Mutations in a nanobody designed against Peptidase M4

The target was Peptidase M4 from Gammaproteobacteria, possibly a single domain of it: MAHESEKDLSSQVLDWVAQGRVLPLDSLLQRYQGRLDGRLLDLEVEQEGDRIIYELEILRQNGQVIEIKLDAATGEWLTDEGH

The starting nanobody, numbered sequentially along its chain, was: QVQLQQSGGGLVQAGGSLRLSCAASGRTSTILIVGWFRQAPGKEREFVGGISWSSGSTTYADSVRGRFTISRDDAKATVYLQMNSLKPEDTAVYYCATSNSLSGDIVEDDFDIWGQGTQVTVSS

Computed backbone of the complex, before any changes:
């Protein structure tokens, strides 16, 4: 089925939270309250070896669409790619 | 876009139980919070309870705490409202709704996607 190729991120993330591999997204969003606003348009989760990254596409209150990356284990806001 | 399909509900005697279902489809990865609301005839719609999608943390209105339980089936993108010890005052149309707001607060205006509503009637 086509939807199996688009894996259920909610189930996978919940498992990783239970294993202590990542922080729950809502905890990270609360941590950055005041720096993040608006609405989540898209969430992707990348796994590169042992590193897990939340990639969020956000519609800001001012109407801008931005993309941010958070290290899912540490909560670190990643400034840019490539490293 | 997210779409919500509700099921369950019906007529039950006081003290009984019902489980409501809210199945999400579409771009469900953008769901941050699922909330349950209810509206009795002639009354304002009120919050019943909610669940954080990522952590599974739940919150309940005082009027239902200890009697209602929200859970999620990770595999089906479906949220349930288990209602136990039902009372006539629980009679209402129940709605599930989703929010993609980054605020983290339960604010009814932040819920943009609503299910069609399910009638629950509790007879004495």
């Amino acid at each position: 089925m086509a939807h199996e190729s688009e894996k259920d991120l909610s189930s996978q993330v919940l498992d990783w939270v239970a294993q202590g591999r990542v922080l729950p997204l809502d905890s990270l969003l609360q941590r950055y309250q005041g720096r993040l606003d608006g609405r989540l348009l898209d969430l992707e989760v990348e796994q590169e070896g042992d590193r897990i990254i939340y990639e969020l596409e956000i519609l800001r209150q001012n109407g801008q669409v931005i993309e941010i990356k958070l290290d899912a284990a540490t909560g670190e806001w990643l400034t840019d790619e490539g490293h | 876009q997210v779409q919500l399909q509700q099921s369950g509900g019906g007529l039950v005697q006081a003290g009984g139980s019902l489980r409501l279902s809210c199945a999400a489809s579409g771009r469900t990865s953008t769901i941050l919070i699922v909330g349950w609301f209810r509206q009795a005839p002639g009354k304002e719609r009120e919050f019943v309870g909610g669940i954080s999608w990522s952590s599974g943390s739940t919150t309940y209105a005082d009027s239902v705490r200890g009697r209602f339980t929200i859970s999620r089936d990770d595999a089906k993108a479906t949220v349930y409202l288990q209602m136990n010890s039902l009372k006539p005052e629980d009679t209402a149309v129940y709605y599930c709704a989703t929010s993609n707001s980054l605020s983290g607060d339960i604010v009814e205006d932040d819920f943009d996607i609503w299910g069609q509503g399910t009638q629950v009637t509790v007879s004495s």

All structures and outcomes here came from computer predictions, and none were measured.

The first trial was L102→R, in the nanobody's CDR3. The leucine had rested against the target's L29, D37, G38, R39 and I58, with a hydrogen bond between its backbone and that of G38. Predicted affinity fell sharply. The mutant could not be placed reliably on the target, probably because a long, positive side chain fitted badly into a partly hydrophobic site bordered by an arginine.

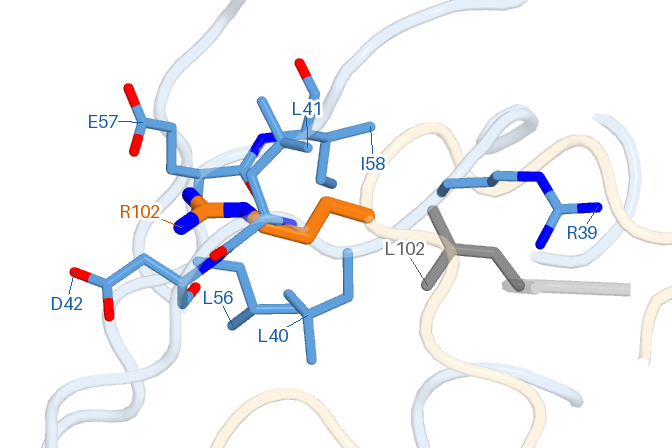
L102→R laid onto the parent's pose near target R39, L40, D42 and I58, with the old side chain gray, the new one orange and the target's residues blue. Throughout, dashed lines are the polar contacts of just the one model drawn; only those that persist from model to model count as bonds in the text.

Trial 2 combined two CDR3 mutations, G104→P and D112→R. The glycine had made no lasting contact, while the aspartate had formed a salt bridge with the target's R39. Computed binding went up, and this became the parent sequence. P104 lay against the target's Q33, and R112 against R39 despite their matching charges. Proline may have added contact and stiffened the loop, but this trial alone could not separate the two mutations.

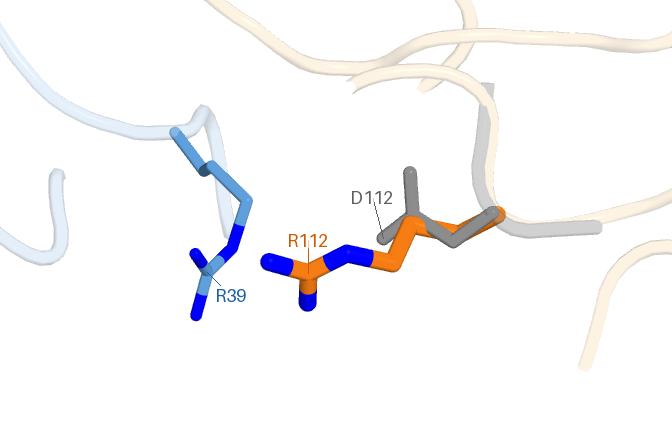
D112→R beside target R39.

Trial 3, R112→S, replaced the arginine that leaned on the target's R39. Predicted affinity hardly moved. Serine only grazed R39, and the nanobody's S54 lost a hydrogen bond to the backbone of target L25. Any relief from charge repulsion may have been offset by lost contact, or the position may simply have mattered little. R112 stayed.

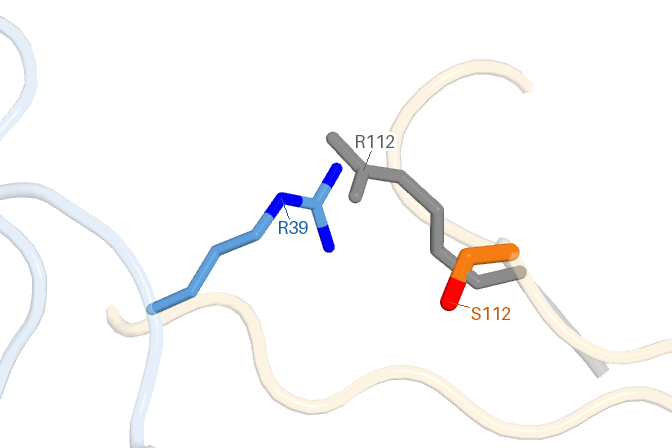
R112→S beside target R39.

Trial 4 was S29→V in CDR1, where the serine had hydrogen-bonded to the target's E6. Computed binding stayed level, and the mutation was not kept. Valine instead touched the target's L9, S10 and L43, apparently an even trade of a polar contact for mostly hydrophobic ones.

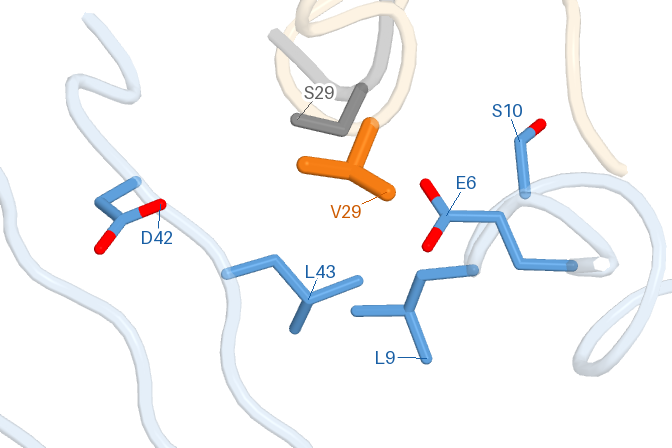
S29→V among target E6, L9, S10 and L43.

In trial 5, L102→G removed the side chain that sat among the target's L29, L36, D37, G38, R39, L40 and I58. Predicted affinity was far lower, and no dependable bound arrangement emerged. Glycine could in principle still pair with the backbone of G38, so the loss suggested that this site needed filling with a side chain, although a looser loop may also have contributed.

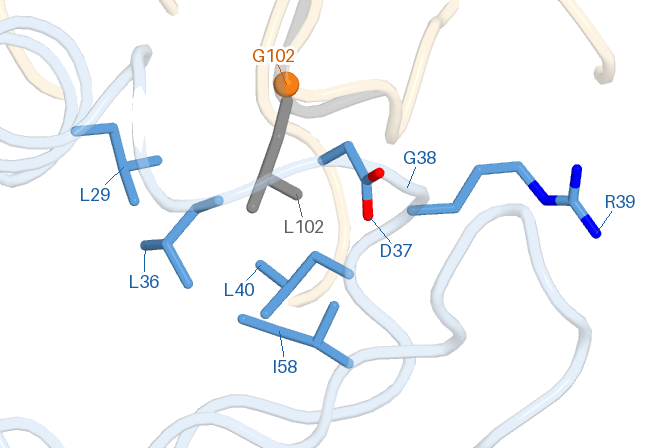
L102→G laid onto the parent's pose among target L29, L36, L40 and I58.

Trial 6 tried S54→I in CDR2. This serine had touched the target's L25 and hydrogen-bonded to the backbones of L25 and D26, as well as to the D26 side chain. Computed binding went down. Isoleucine kept only the contact with L25, and the nanobody's L102 lost touch with target L36. The added hydrophobic bulk seemed to reach too little new surface to repay the lost hydrogen bonds.

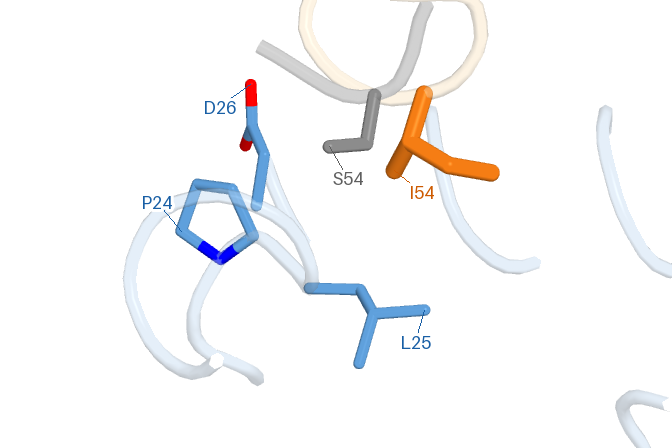
S54→I near target P24, L25 and D26.

Trial 7, S52→G, changed another CDR2 serine, which had also hydrogen-bonded to the target's D26. Predicted affinity rose substantially, and the mutant became the parent sequence. Glycine scarcely reached D26, but the contacts around it shifted. The nanobody's W53 backbone now bonded to D26, its L32 met target L25, and its S29 met target L43. Meanwhile, its S54 gave up its bonds to D26 and its packing against L25. The extra room or backbone freedom of glycine probably let the loops settle more favorably, outweighing those losses.

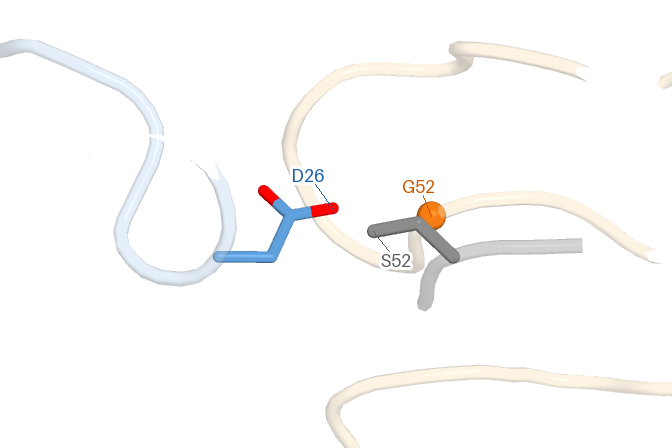
S52→G beside target D26.

Trial 8 was L102→Y, at the leucine that lay against the target's L29, I58 and the stretch from L36 to L40. Computed binding dropped steeply. Tyrosine kept most of those neighbors and formed hydrogen bonds to Q30 and the backbone of L36, but it lost the L40 contact and the backbone pairing with G38. The nanobody's P104 also left target Q30. The larger ring, with its polar tip, probably pushed CDR3 out of position.

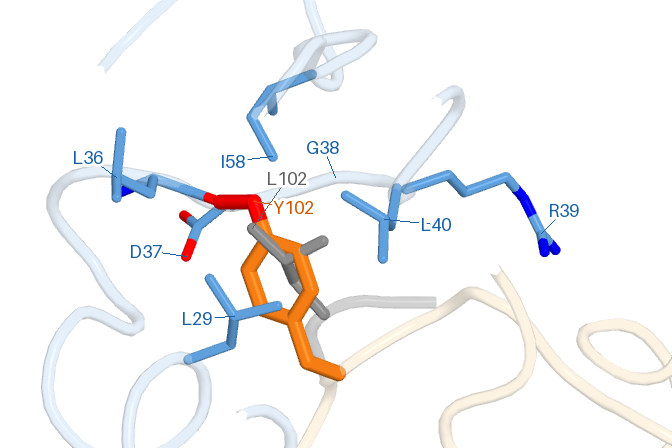
L102→Y among target L29, L36, G38, L40 and I58.

Trial 9, R112→D, put the original aspartate back in place of the arginine beside the target's R39. Predicted affinity was essentially unchanged, so R112 remained. The salt bridge returned, and CDR1 picked up contacts with the target's L9, L40 and D42. Since reversing the charge mattered so little, the gain in trial 2 had more likely come from P104, although the parent sequence had changed in between.

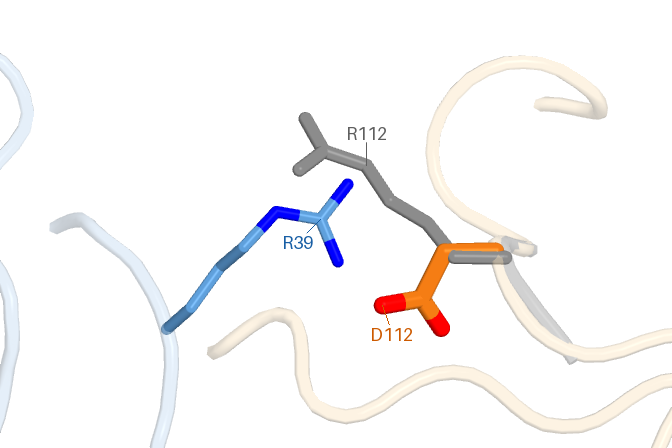
R112→D beside target R39.

Trial 10 made N100→W in CDR3. The asparagine had lain along the target's strand at R39 and L40, hydrogen-bonding to R39 and using both its backbone and its side chain to bond to the L40 backbone. There was a large fall in predicted affinity. Tryptophan still touched L40 and paired with its backbone, but the other bonds disappeared. The nanobody's R27, S29 and P104 lost contacts too. The strand edge apparently suited a compact amide, whose hydrogen bonds a bulky ring could not reproduce.

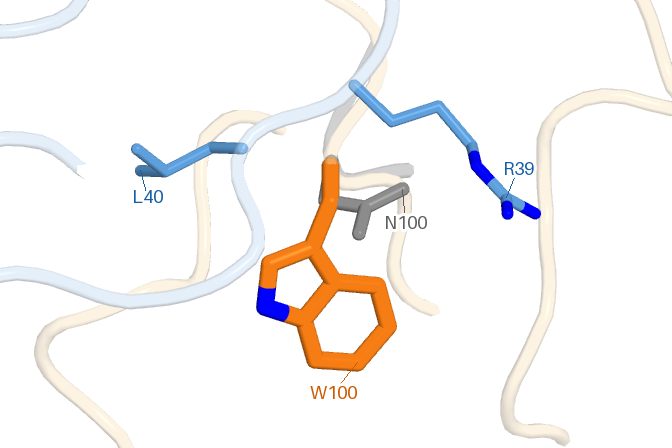
N100→W against target R39 and L40.

Trial 11 was S55→G in CDR2. The serine had rested on the target's P24 and bonded to D26 through both its backbone and its hydroxyl. Computed binding went down. Glycine barely brushed either residue, and the nanobody's W53 lost its backbone bond to D26 while gaining a bond to target S10. The hydroxyl at 55 probably helped hold the loop against D26, at the start of a target helix.

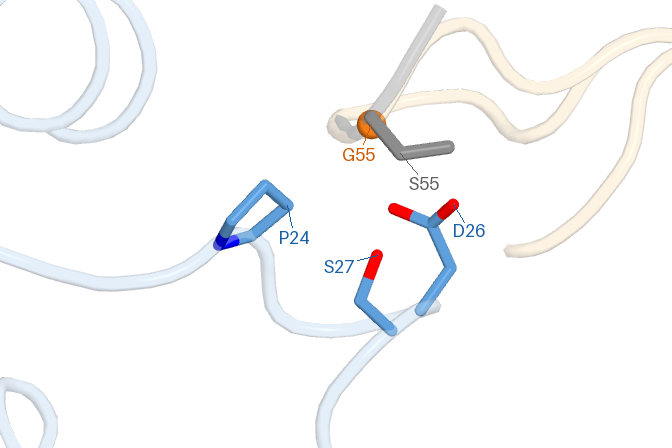
S55→G near target P24, D26 and S27.

In trial 12, R112→E offered a longer acidic side chain where the arginine touched the target's R39. Computed binding held steady, and the parent sequence was retained. Glutamate both lay against R39 and formed a salt bridge with it. With positive, neutral and negative residues faring alike, this pairing seemed to contribute little, as often happens when water competes for surface charges.

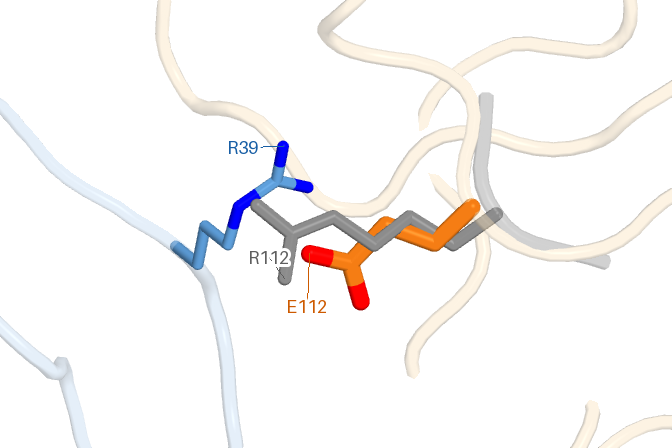
R112→E beside target R39.

Trial 13, L102→K, exchanged the leucine nestled among the target's L29, L36, L40 and I58 for lysine. Predicted affinity fell a long way, and the position of the nanobody on the target became uncertain. Lysine has a long hydrocarbon stem but ends in a positive charge which, like that of arginine, was probably costly to place among hydrophobic residues and close to target R39.

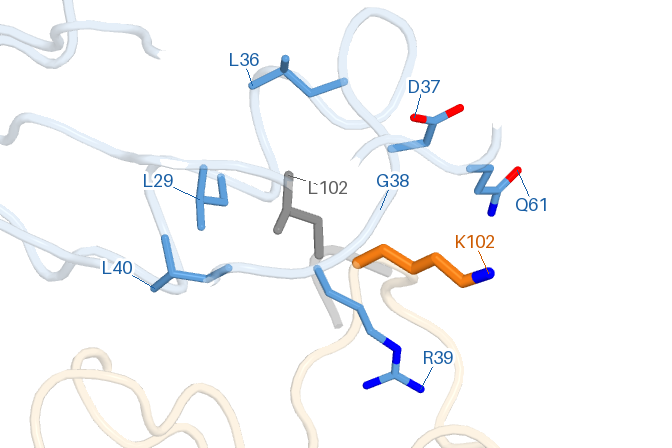
L102→K laid onto the parent's pose near target L29, L36, R39 and L40.

Trial 14 paired W53→Y in CDR2 with L102→F in CDR3. The tryptophan had bonded through its backbone to the target's D26, and the leucine had filled its site between the target's L29 and I58. Predicted affinity was lower. Y53 kept the bond to D26. F102 kept the backbone pairing with target G38 but lost target L40, and the nanobody's P104 lost target Q30. The same two contacts had gone with tyrosine at 102, hinting at a poor fit for rings, though the mutations could not be judged separately.

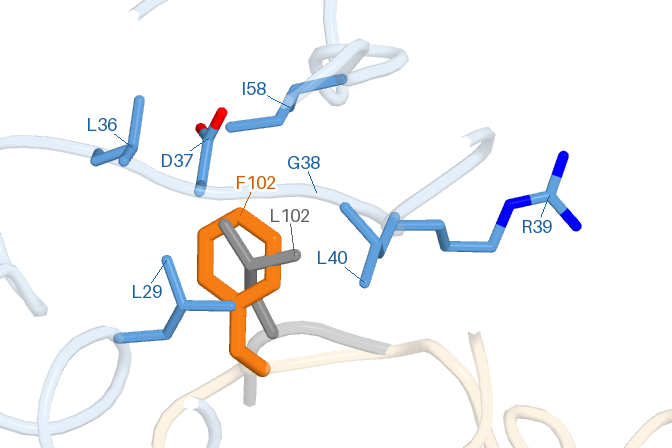
L102→F among target L29, L36, G38, L40 and I58.

Trial 15 was T30→V in CDR1, where threonine had only skimmed the target's strand at L40, L41 and D42. Predicted affinity showed no real change, and T30 stayed. Valine made firmer contact with L40 and D42, but it is nearly the same shape as threonine, and the extra packing was presumably too modest to matter.

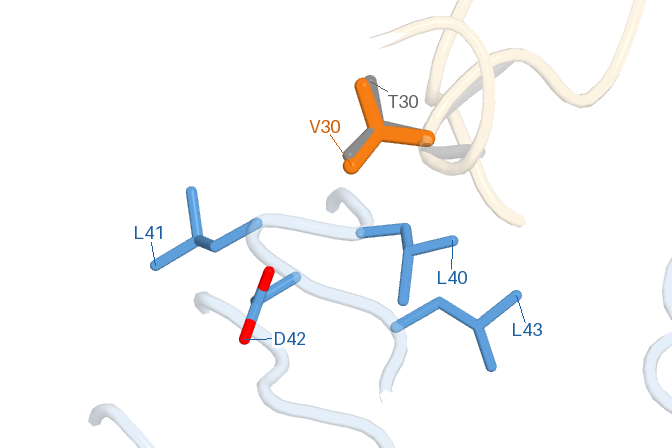
T30→V along target L40, L41, D42 and L43.

Trial 16, S55→R, replaced the serine that touched the target's P24 and bonded to D26. Computed binding went down markedly. Arginine preserved the P24 contact and the backbone bond to D26, but its side chain bonded to target Q30 and formed no salt bridge with the aspartate. As with glycine, the hydroxyl's bond to D26 was gone, suggesting that a short, well-placed donor mattered more here than an opposite charge.

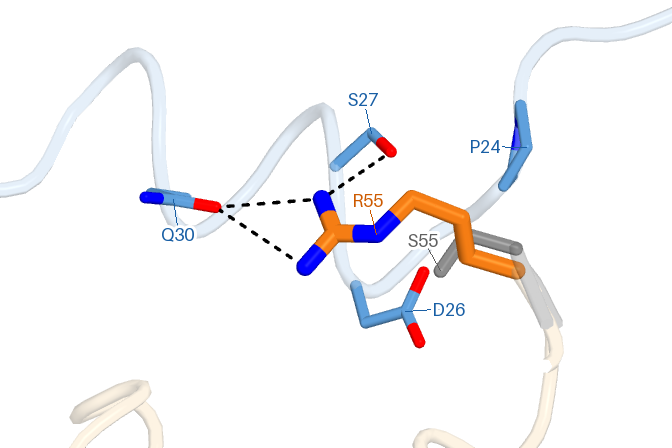
S55→R near target P24, D26 and Q30.

Trial 17 reversed a CDR3 charge with D109→R. The aspartate had been only marginally in contact with the target's R39. Computed binding was about the same, and the mutation was set aside. Arginine found no consistent partner on the target, so this position probably lay outside the working interface.

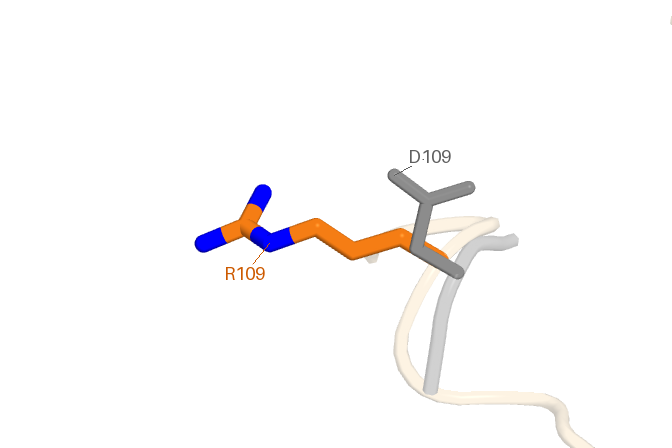
D109→R, with no target residue near enough to be drawn.

Trial 18 was S54→Y. With glycine at 52, this CDR2 serine had been touching just the target's P24. Predicted affinity rose, and the mutant became the parent sequence. Tyrosine spread across the target's V13, L14, P24 and L25, and its backbone bonded to D26, although the nanobody's R27 lost a bond to the backbone of target L41. The ring probably helped by covering hydrophobic helix surface that isoleucine had not reached. Isoleucine had also been tried when S54 still had hydrogen bonds to lose, so the comparison was imperfect.

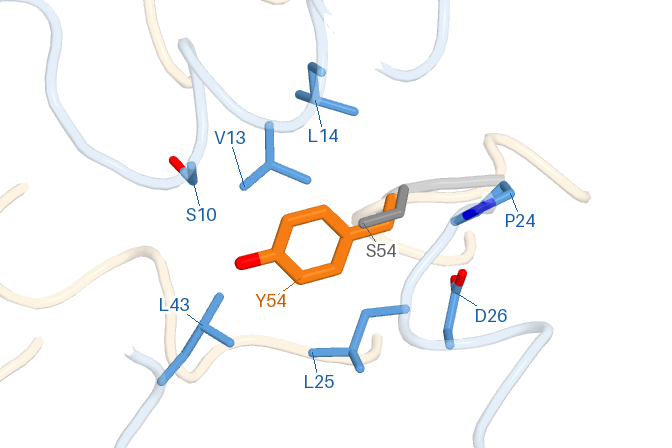
S54→Y among target V13, L14, P24, L25 and D26.

Trial 19, R27→H, changed the CDR1 arginine that formed a salt bridge with the target's D42. Predicted affinity neither rose nor fell appreciably, and R27 was kept. Histidine touched D42 and hydrogen-bonded to it, which seemed an adequate substitute for the charge pair.

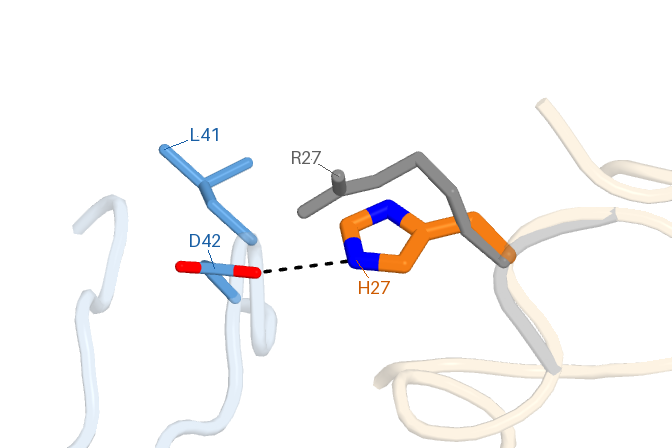
R27→H near target L41 and D42.

The best design overall carried S52→G, S54→Y, G104→P and D112→R. Its interface was modelled with confidence, and its predicted affinity was far higher than that of the starting nanobody. Its sequence was: QVQLQQSGGGLVQAGGSLRLSCAASGRTSTILIVGWFRQAPGKEREFVGGIGWYSGSTTYADSVRGRFTISRDDAKATVYLQMNSLKPEDTAVYYCATSNSLSPDIVEDDFRIWGQGTQVTVSS

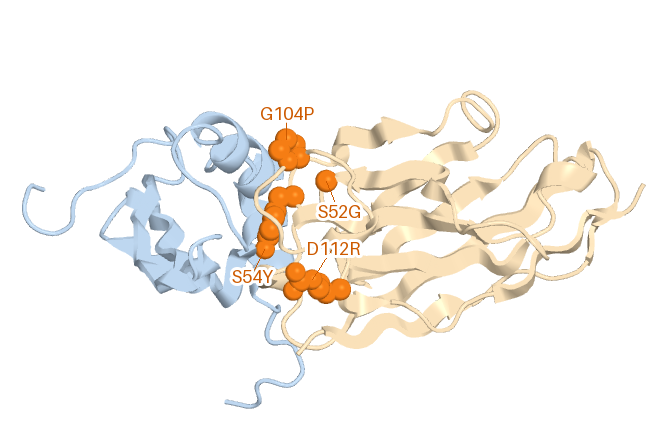
The whole final complex, with the target pale blue, the nanobody pale orange and the side chains that differ from the start as orange spheres.

For this target, the predictions favored a precise fit in CDR3. They preferred leucine at nanobody position 102, among the target's L29, L36, L40 and I58, with its backbone paired to target G38. At nanobody position 100 they preferred asparagine, bonding to the backbone of target L40. Proline at 104, against the target's Q30 and Q33, was probably helpful too.

In CDR2, the predictions favored glycine at 52, tyrosine at 54 to cover the target's hydrophobic patch around V13, L14 and L25, and serine at 55 to bond with target D26. Nanobody positions 27, 29, 30, 109 and 112 tolerated the mutations tried, and salt bridges to the target's R39 or D42 brought no clear predicted advantage over the alternatives. The choices to avoid, by these predictions, were a positive charge, glycine, tyrosine and possibly phenylalanine at 102, a bulky ring at 100, isoleucine at 54 while 52 was still serine, and the loss of the hydroxyl at 55.